# Nanobody variants against a DUF4936 domain-containing protein

The starting design was a 126-residue nanobody modelled against a DUF4936 domain-containing protein from Oxalobacteraceae, with its three CDR loops spread over the target's strands and a neighbouring helix.

Target sequence: MDLYIYYRVRAQHANTLLGKLRALQLVLQAQHGVRPGLKRRPIEKDGLQTWMEIYEHLAPEAADHFLQALASAGAAAGIDTLIDGERHVERFEDVAVCA

Starting binder: EVQLVESGGGLVQPGGSLRLSCAASGFTFEFFDIIHWVRRAPGKGEELVARIYLFSGRTYYADSVKGRFTISADISKNTAYLQMNSLRVEDTAVYYCARGAYVISGGVYRQSIDHWGQGTLVTVSS

Structure prediction before any mutation:
């Protein structure tokens, strides 16, 4: 199972958020065995960038626990104040090719 | 005032089609939003029928409607739709739309459903 987490970031906060997220993702990778990723849409609108955190290789039953750990770690790192609005979560499952 | 307004319900014969609409008033759909269609049949609980994630365009359908129903949205018209084909008597229900999201905020992961429509009745009968 893969998690996609997307939100908006004001351009003035982008560099500070990047540093905090890189550090956070290393800790979460070590603790949970996920493969982290971070992407941004190439086009800004109204001074807002759209960012996406990616966490791959989750067992489906571990997703809720990981999402709560991610939420707690983000709050402790102070990333909520750097993000415009809330972080939105979407879950993706592997498609079975031989059911 | 903030509201979701369903329309397009009515009486239809088995095998017929209906298209439901869900229009937002007093607010706009955001590309982060998730739109749900939920139904309540007489004597039964609520059933999630379909949902669409506006950001990705991904959809979910209950097994009972898969292949027959299609959810869509037009953010520019502030409206979501449920196309219902090959209708069956067991599809008779009040259909509600709802807006929500799955979010992380304030150190907490949670589901948020913050607006419900009043419902539109669909009756499938000969």
């Amino acid at each position: 199972m893969d998690l996609y987490i997307y939100y908006r970031v004001r351009a003035q906060h982008a560099n500070t958020l990047l540093g905090k997220l890189r550090a956070l993702q290393l800790v979460l990778q070590a603790q949970h065995g996920v493969r982290p990723g971070l992407k941004r849409r190439p086009i800004e609108k109204d001074g807002l960038q759209t960012w996406m955190e990616i966490y791959e290789h989750l067992a489906p039953e571990a997703a809720d626990h990981f999402l709560q750990a991610l939420a707690s770690a983000g709050a402790a790192a102070g990333i909520d104040t750097l993000i415009d609005g809330e972080r939105h979560v979407e879950r993706f499952e592997d498609v079975a090719v031989c059911a | 005032e903030v509201q979701l307004v369903e329309s397009g319900g009515g009486l239809v014969q088995p095998g017929g089609s209906l298209r439901l609409s869900c229009a937002a008033s007093g607010f706009t759909f955001e590309f982060f939003d998730i739109i749900h269609w939920v139904r309540r049949a007489p004597g039964k609980g609520e059933e999630l029928v379909a949902r669409i994630y506006l950001f990705s365009g991904r959809t979910y359908y209950a097994d009972s409607v898969k292949g027959r129903f299609t959810i869509s949205a037009d953010i520019s018209k502030n409206t979501a739709y449920l196309q219902m084909n090959s209708l069956r008597v067991e599809d008779t229900a009040v259909y509600y739309c709802a807006r929500g999201a799955y979010v992380i905020s304030g150190g907490v992961y949670r589901q948020s459903i913050d607006h419900w429509g009043q419902g539109t009745l669909v009756t499938v009968s000969s």

Numbering runs sequentially along each chain and follows no antibody scheme. In CDR1, binder F31 lay against target R8, and F32 against target Y6, R8 and H88. In CDR2, F55 rested on target Y6 and R41, while binder Y53, S56 and R58 gathered around target E90.

CDR3 paired with a target strand through backbone hydrogen bonds, from binder Y102 to target V89 and from binder I104 to target R87. Binder I104, G107 and Y109 reached the helix, and V103, S105 and R110 surrounded target E86.

All structures and binding effects here were computed, and would need to be confirmed by experiment. Each mutant was built from and compared with the best design so far, called the parent.

## V to L at position 103

Predicted affinity after V to L at position 103 turned out about the same. In CDR3, the valine had rested against target E86; leucine kept that contact and also reached target H88. The site appeared to have room for a slightly longer hydrocarbon side chain without rewarding it, and the edit was not carried forward.

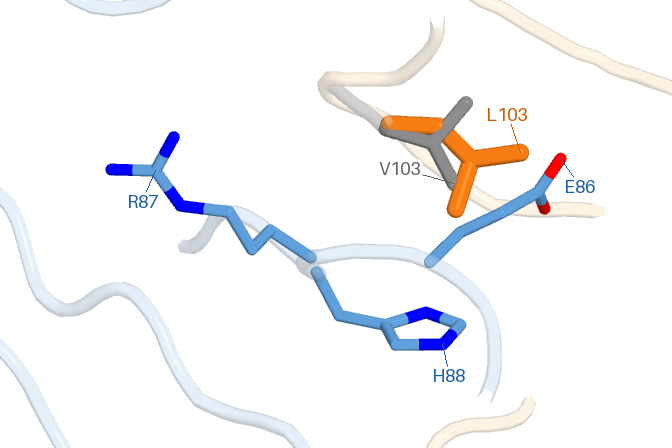
V to L at position 103, with the old side chain in gray, the new one in orange and target E86, R87 and H88 in blue. These views use one predicted model apiece and draw its polar contacts as dashes; a bond that most other predictions lack is treated as absent in the text.

## F to N at position 32 and Y to N at position 109

The mutant with F to N at position 32 and Y to N at position 109 was predicted to bind less strongly. Binder F32 had covered target Y6, R8 and H88, while Y109 had lain against target L67 and V89 and hydrogen-bonded to target Q68 and R91. The mutant could not be placed reliably. Small amides may have been poor substitutes for broad rings, but neither edit could be blamed alone. The parent stayed.

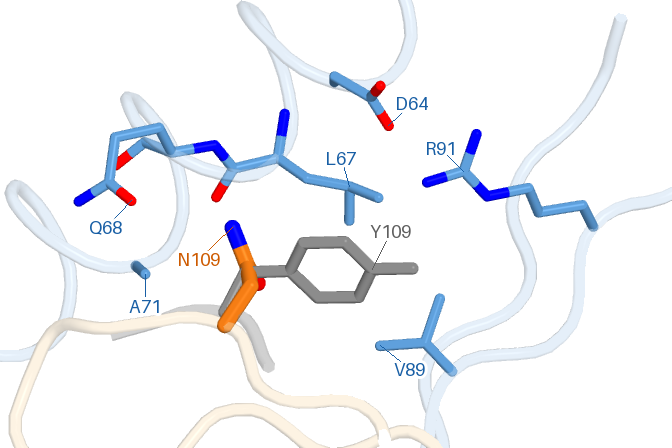
Y to N at position 109, with target D64, L67, Q68, A71, V89 and R91.

## G to R at position 107

In the binder's CDR3, G to R at position 107 left modelled binding much as it was. The glycine backbone had hydrogen-bonded to target Q68, whereas arginine only grazed A71, S72 and A75 on the target helix. The backbone bond from binder Y109 to target Q68 also disappeared. The contacts did not explain why these losses cost so little. Glycine was retained.

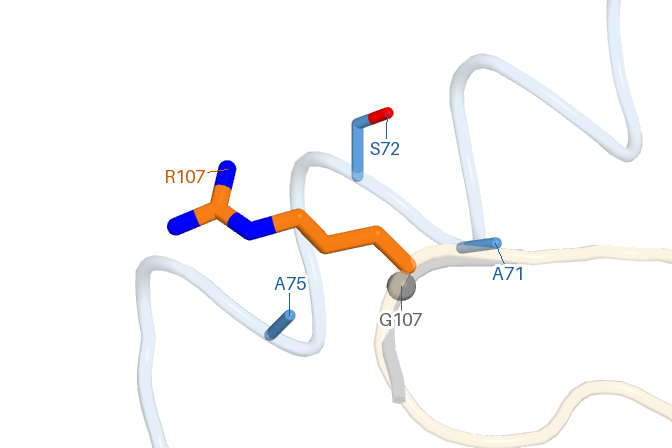
G to R at position 107, beside target A71, S72 and A75.

## V to K at position 103

Against the target, V to K at position 103 made for a worse predicted binder. Valine had touched target E86, so a lysine might have formed a salt bridge there, but no dependable pose emerged to show one. Since leucine had been tolerated, the position seemed to suit a nonpolar side chain better than a long, charged one. The edit was dropped.

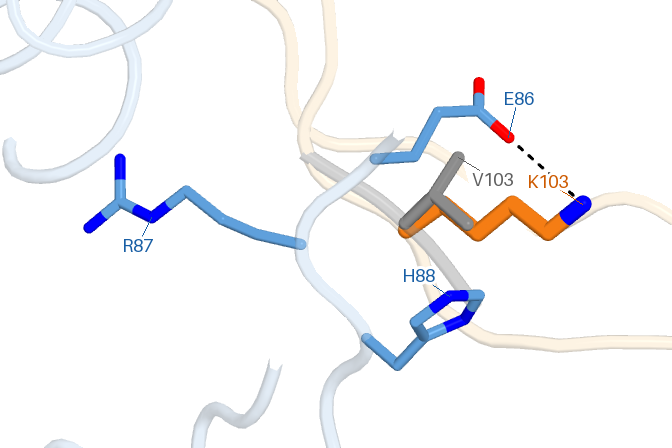
V to K at position 103, with target E86, R87 and H88.

## F to L at position 55

Computed affinity following F to L at position 55 came out lower. The CDR2 phenylalanine had lain against target Y6 and R41, both of which offer flat groups to an aromatic ring. Leucine is hydrophobic but lacks that face, which may have mattered, although the mutant's placement was too uncertain to tell. F55 remained.

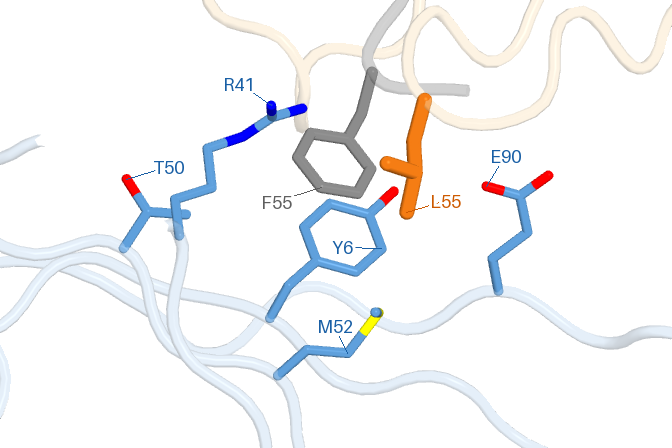
F to L at position 55, with target Y6, R41, T50, M52 and E90.

## F to Y at position 55

The variant with F to Y at position 55 was expected to bind less strongly. Tyrosine preserved the ring that had met target Y6 and R41, yet the complex had no trustworthy arrangement. A ring alone was apparently insufficient, and the added hydroxyl may have been hard to fit or costly to bury. The parent was unchanged.

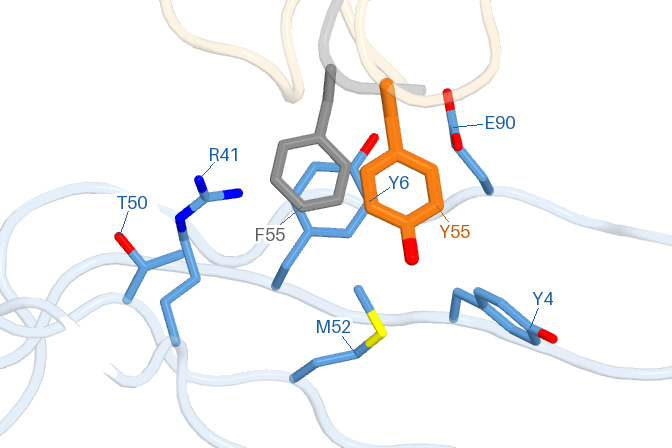
F to Y at position 55, among target Y4, Y6, R41, T50, M52 and E90.

## F to T at position 32 and F to K at position 55

Across CDR1 and CDR2, F to T at position 32 with F to K at position 55 left predicted binding about level. Both rings had touched target Y6 and its neighbours, and neither replacement held a lasting contact. Binder Y53, S56 and R58 also lost their interactions with target E90, while binder S112 gained a hydrogen bond to target E86.

The binder may have settled differently, but the contacts did not account for the even result. The pair was not adopted.

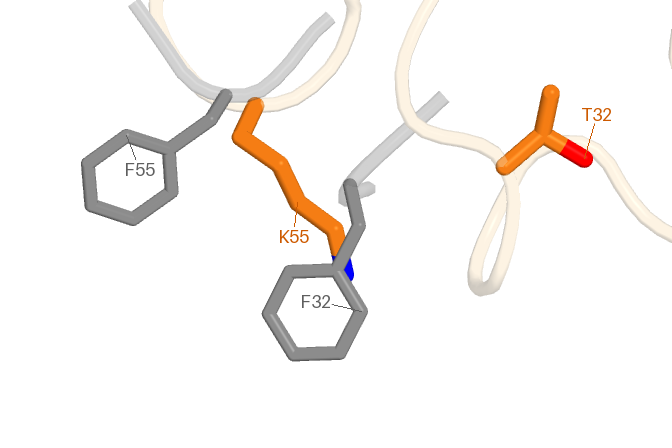
F to K at position 55 and F to T at position 32, with the old binder laid onto the new pose and no target residue near enough to draw.

## F to I at position 55

F to I at position 55 made for a poorer binder in the prediction. The ring that had met target Y6 and R41 gave way to a branched aliphatic side chain, and the mutant's position on the target was unresolved. As with leucine, hydrophobicity alone seemed unable to replace phenylalanine, so the parent was kept.

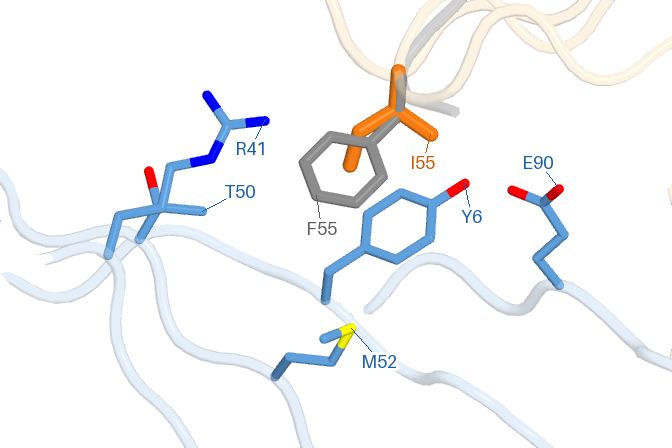
F to I at position 55, with the mutant laid onto the parent's pose beside target Y6, R41, T50, M52 and E90.

## F to E at position 31

Predicted affinity following F to E at position 31 turned out far higher. The CDR1 phenylalanine had simply leaned on target R8. Glutamate formed salt bridges with both R8 and R41 of the target, and neighbouring binder F32 gained contact with target T50.

The two arginines, one on a strand and one in a loop, presented a positive patch, and matching its charge probably did more than covering part of it with a ring. This mutant became the parent.

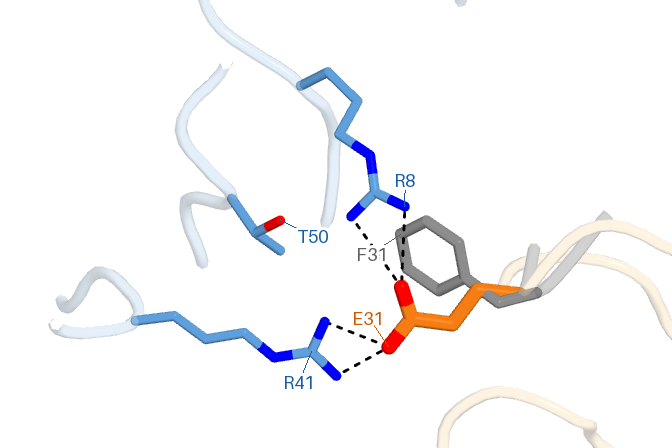
F to E at position 31, with target R8, R41 and T50.

## F to Y at position 32

The mutant with F to Y at position 32 was computed to bind far less strongly. In the parent, F32 nestled among target Y6, Y7, R8, T50 and H88. Tyrosine added a hydrogen bond to target R8 but no longer reached Y7 or T50. Hydrogen bonds also vanished between binder R58 and the target R91 backbone, and between the binder G106 backbone and target D80.

Accommodating the hydroxyl may have shifted the binder enough to outweigh the new bond. F32 was kept.

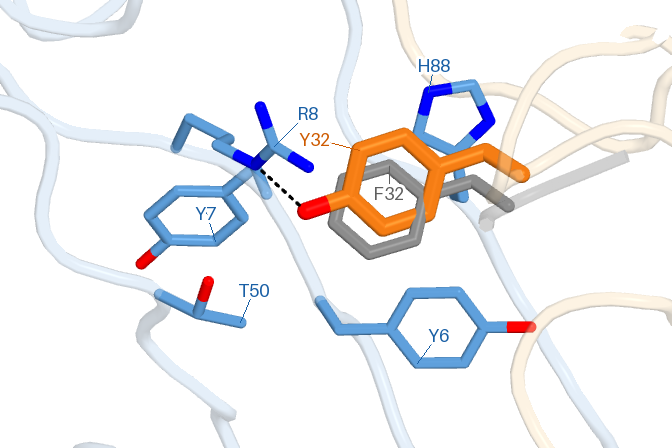
F to Y at position 32, among target Y6, Y7, R8, T50 and H88.

## R to N at position 58

In the binder's CDR2, R to N at position 58 strengthened predicted binding. Arginine had made a salt bridge with target E90, hydrogen-bonded to the target R91 backbone and lain against target F92. Asparagine only brushed E90 and F92.

The contacts did not explain the gain. One possibility was that a long, flexible arginine cost more to immobilize and strip of water than its interactions repaid. N58 was carried forward alongside E31.

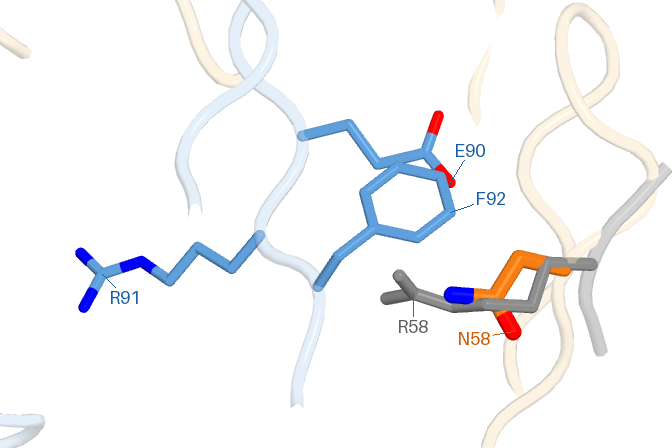
R to N at position 58, with target E90, R91 and F92.

## E to D at position 30 and Y to N at position 102

Against the target, E to D at position 30 with Y to N at position 102 made for a better modelled binder. Binder E30 had held no persistent contact, whereas the shorter aspartate formed a salt bridge with target R8. In CDR3, N102 preserved the backbone pairing with target V89, added another hydrogen bond to that residue's backbone and fitted closely against it.

Either the added charge pairing or the closer fit to the strand could have helped, and their contributions were not separated. Both edits entered the parent.

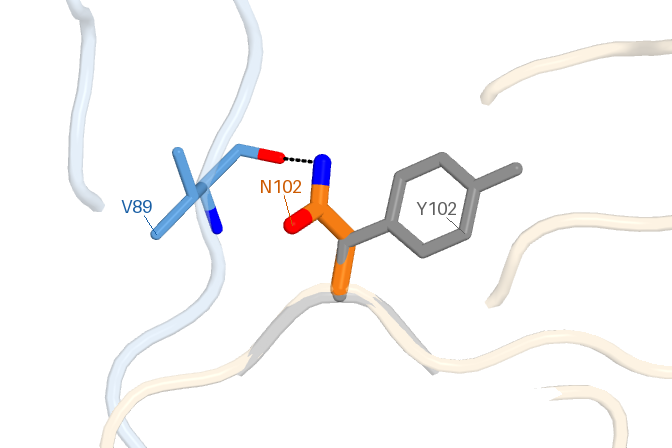
Y to N at position 102, beside target V89.

## N to R at position 58 and V to Y at position 103

Modelled affinity after N to R at position 58 and V to Y at position 103 was lower. In this parent, N58 hydrogen-bonded to target E90 and touched target F92; arginine recovered its earlier contacts, including the salt bridge. Binder V103 had met target E86 and H88, but tyrosine met only E86.

Elsewhere in CDR3, N102 lost its extra bond to target V89, S105 its contact with target E86, and Y109 its backbone bond to target Q68. The bulky ring may have disturbed the loop, though the arginine also undid a favorable edit. Neither was kept.

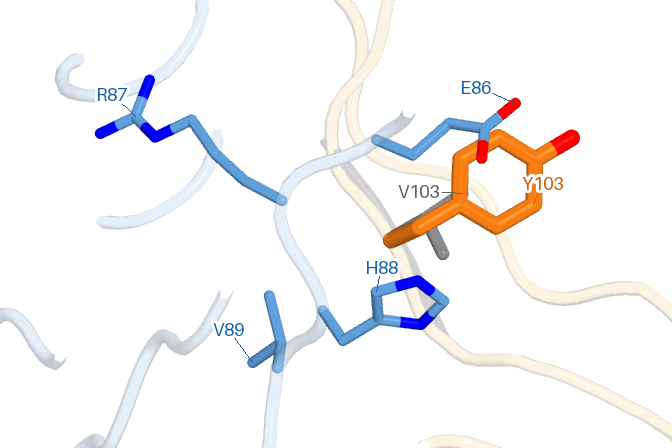
V to Y at position 103, with target E86, R87, H88 and V89.

## F to I at position 32 and F to P at position 55

The variant with F to I at position 32 and F to P at position 55 was predicted to bind far more weakly. It lacked both rings that had met target Y6, and no reliable pose was found. Lost packing and proline's restriction of the CDR2 backbone were plausible causes. Ring loss alone was an incomplete explanation, since threonine and lysine together had been tolerated in an earlier parent. Both edits were discarded.

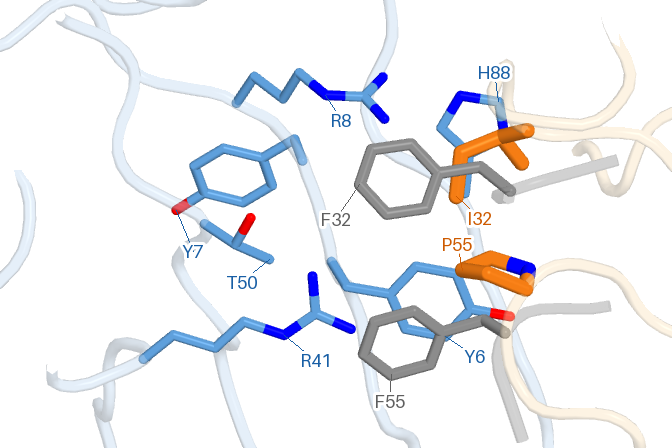
F to I at position 32 and F to P at position 55, laid onto the parent's pose with target Y6, Y7, R8, R41, T50 and H88.

## S to G at position 56

Within CDR2, S to G at position 56 weakened computed binding. Serine had hydrogen-bonded to target E90, and glycine made no consistent contact. The small hydroxyl probably suited that carboxylate, and glycine may also have loosened the loop. S56 stayed.

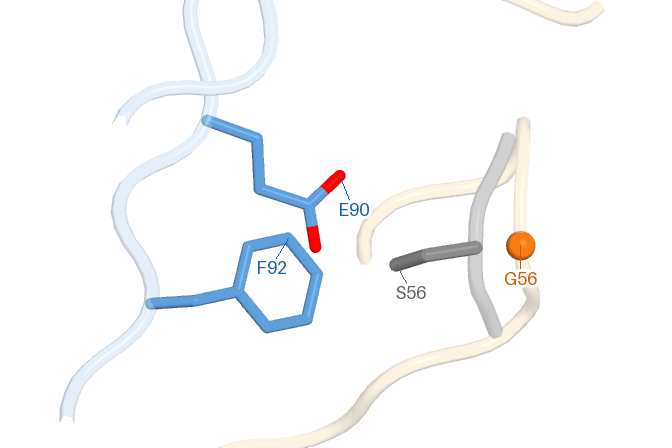
S to G at position 56, with target E90 and F92.

## N to M at position 102 and G to P at position 107

N to M at position 102 with G to P at position 107 made for a worse predicted binder. Methionine retained the backbone pairing with target V89 but lost asparagine's extra bond and close fit. Proline, which has no backbone NH to donate, touched target A75 in place of glycine's hydrogen bond to target Q68. A new hydrogen bond from binder S105 to target E86 apparently did not compensate. Either edit could have been responsible, and the parent stood.

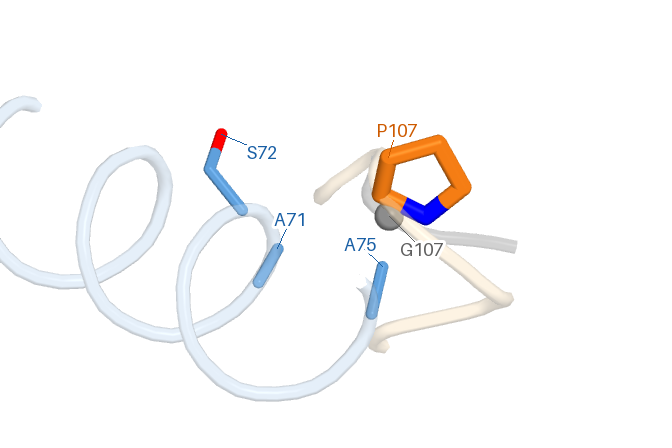
G to P at position 107, beside target A71, S72 and A75.

## F to G at position 55

Predicted affinity following F to G at position 55 turned out far lower. The ring had rested on target Y6, and glycine offered nothing in its place. Over in CDR3, binder N102 also lost its extra hydrogen bond and packing with target V89, suggesting that F55 helped seat more than its own loop in this pose. The edit was rejected.

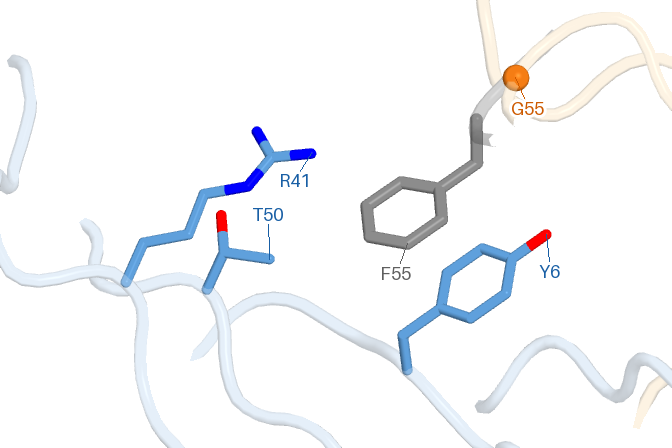
F to G at position 55, with target Y6, R41 and T50.

## E to D at position 31 and Y to N at position 53

The mutant with E to D at position 31 and Y to N at position 53 was expected to bind much less strongly. Aspartate kept the salt bridges to target R8 and R41. Asparagine stayed against target E90, as tyrosine had, and added hydrogen bonds to target Y6 and E90, while binder V103 gained contact with target R87.

These contacts did not explain the large drop. Shorter side chains may have reached their partners only with strain, but neither edit was tested alone. The parent was retained.

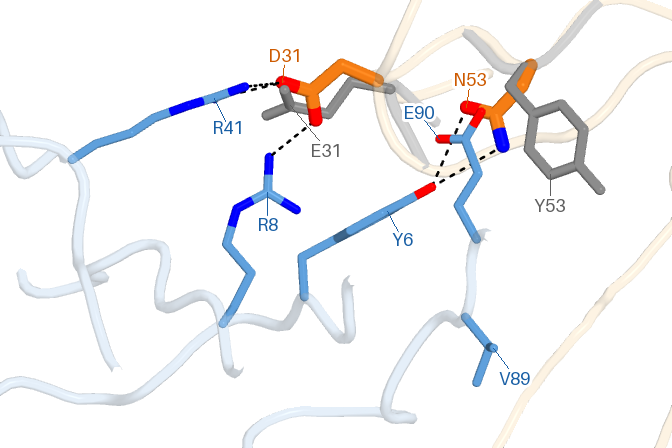
Y to N at position 53 and E to D at position 31, with target Y6, R8, R41, V89 and E90.

## The final design and the target's preferences

The best design carried E to D at position 30, F to E at position 31, R to N at position 58 and Y to N at position 102. It was predicted to bind far better than the start, and its interface was modelled with confidence.

Final binder: EVQLVESGGGLVQPGGSLRLSCAASGFTFDEFDIIHWVRRAPGKGEELVARIYLFSGNTYYADSVKGRFTISADISKNTAYLQMNSLRVEDTAVYYCARGANVISGGVYRQSIDHWGQGTLVTVSS

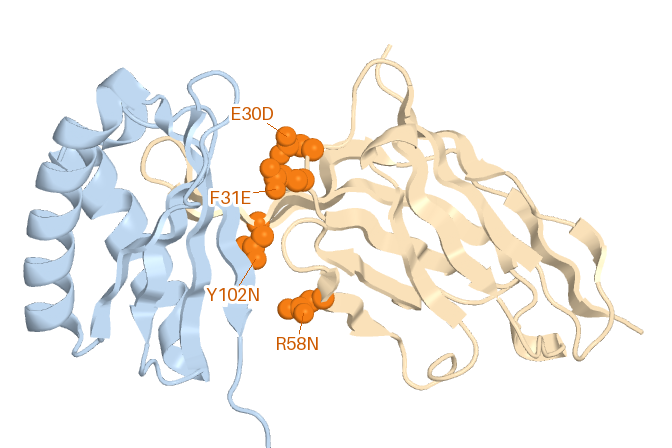
The whole final complex, with the target in pale blue, the binder in pale orange and side chains that differ from the start as orange spheres.

The predictions favored acidic CDR1 residues facing target R8 and R41, most clearly glutamate at binder position 31, along with phenylalanines at 32 and 55 against target Y6. Around target E90, they favored neutral polar binder residues: serine at 56, asparagine at 58 and, less certainly, tyrosine at 53. Binder D30 and N102 were supported as a pair, with the small amide at 102 bonding to the target backbone. Position 103 suited a modest aliphatic side chain. Binder I104, G107 and Y109 held the target helix and R110 paired with target E86, although I104 and R110 were never varied.

The predictions argued against tyrosine at binder positions 32 or 55, aliphatic residues or glycine at 55, glycine at 56 and lysine at 103. They also cautioned against judging an edit by its new hydrogen bonds or salt bridges alone, since several mutants gained one and still fared worse.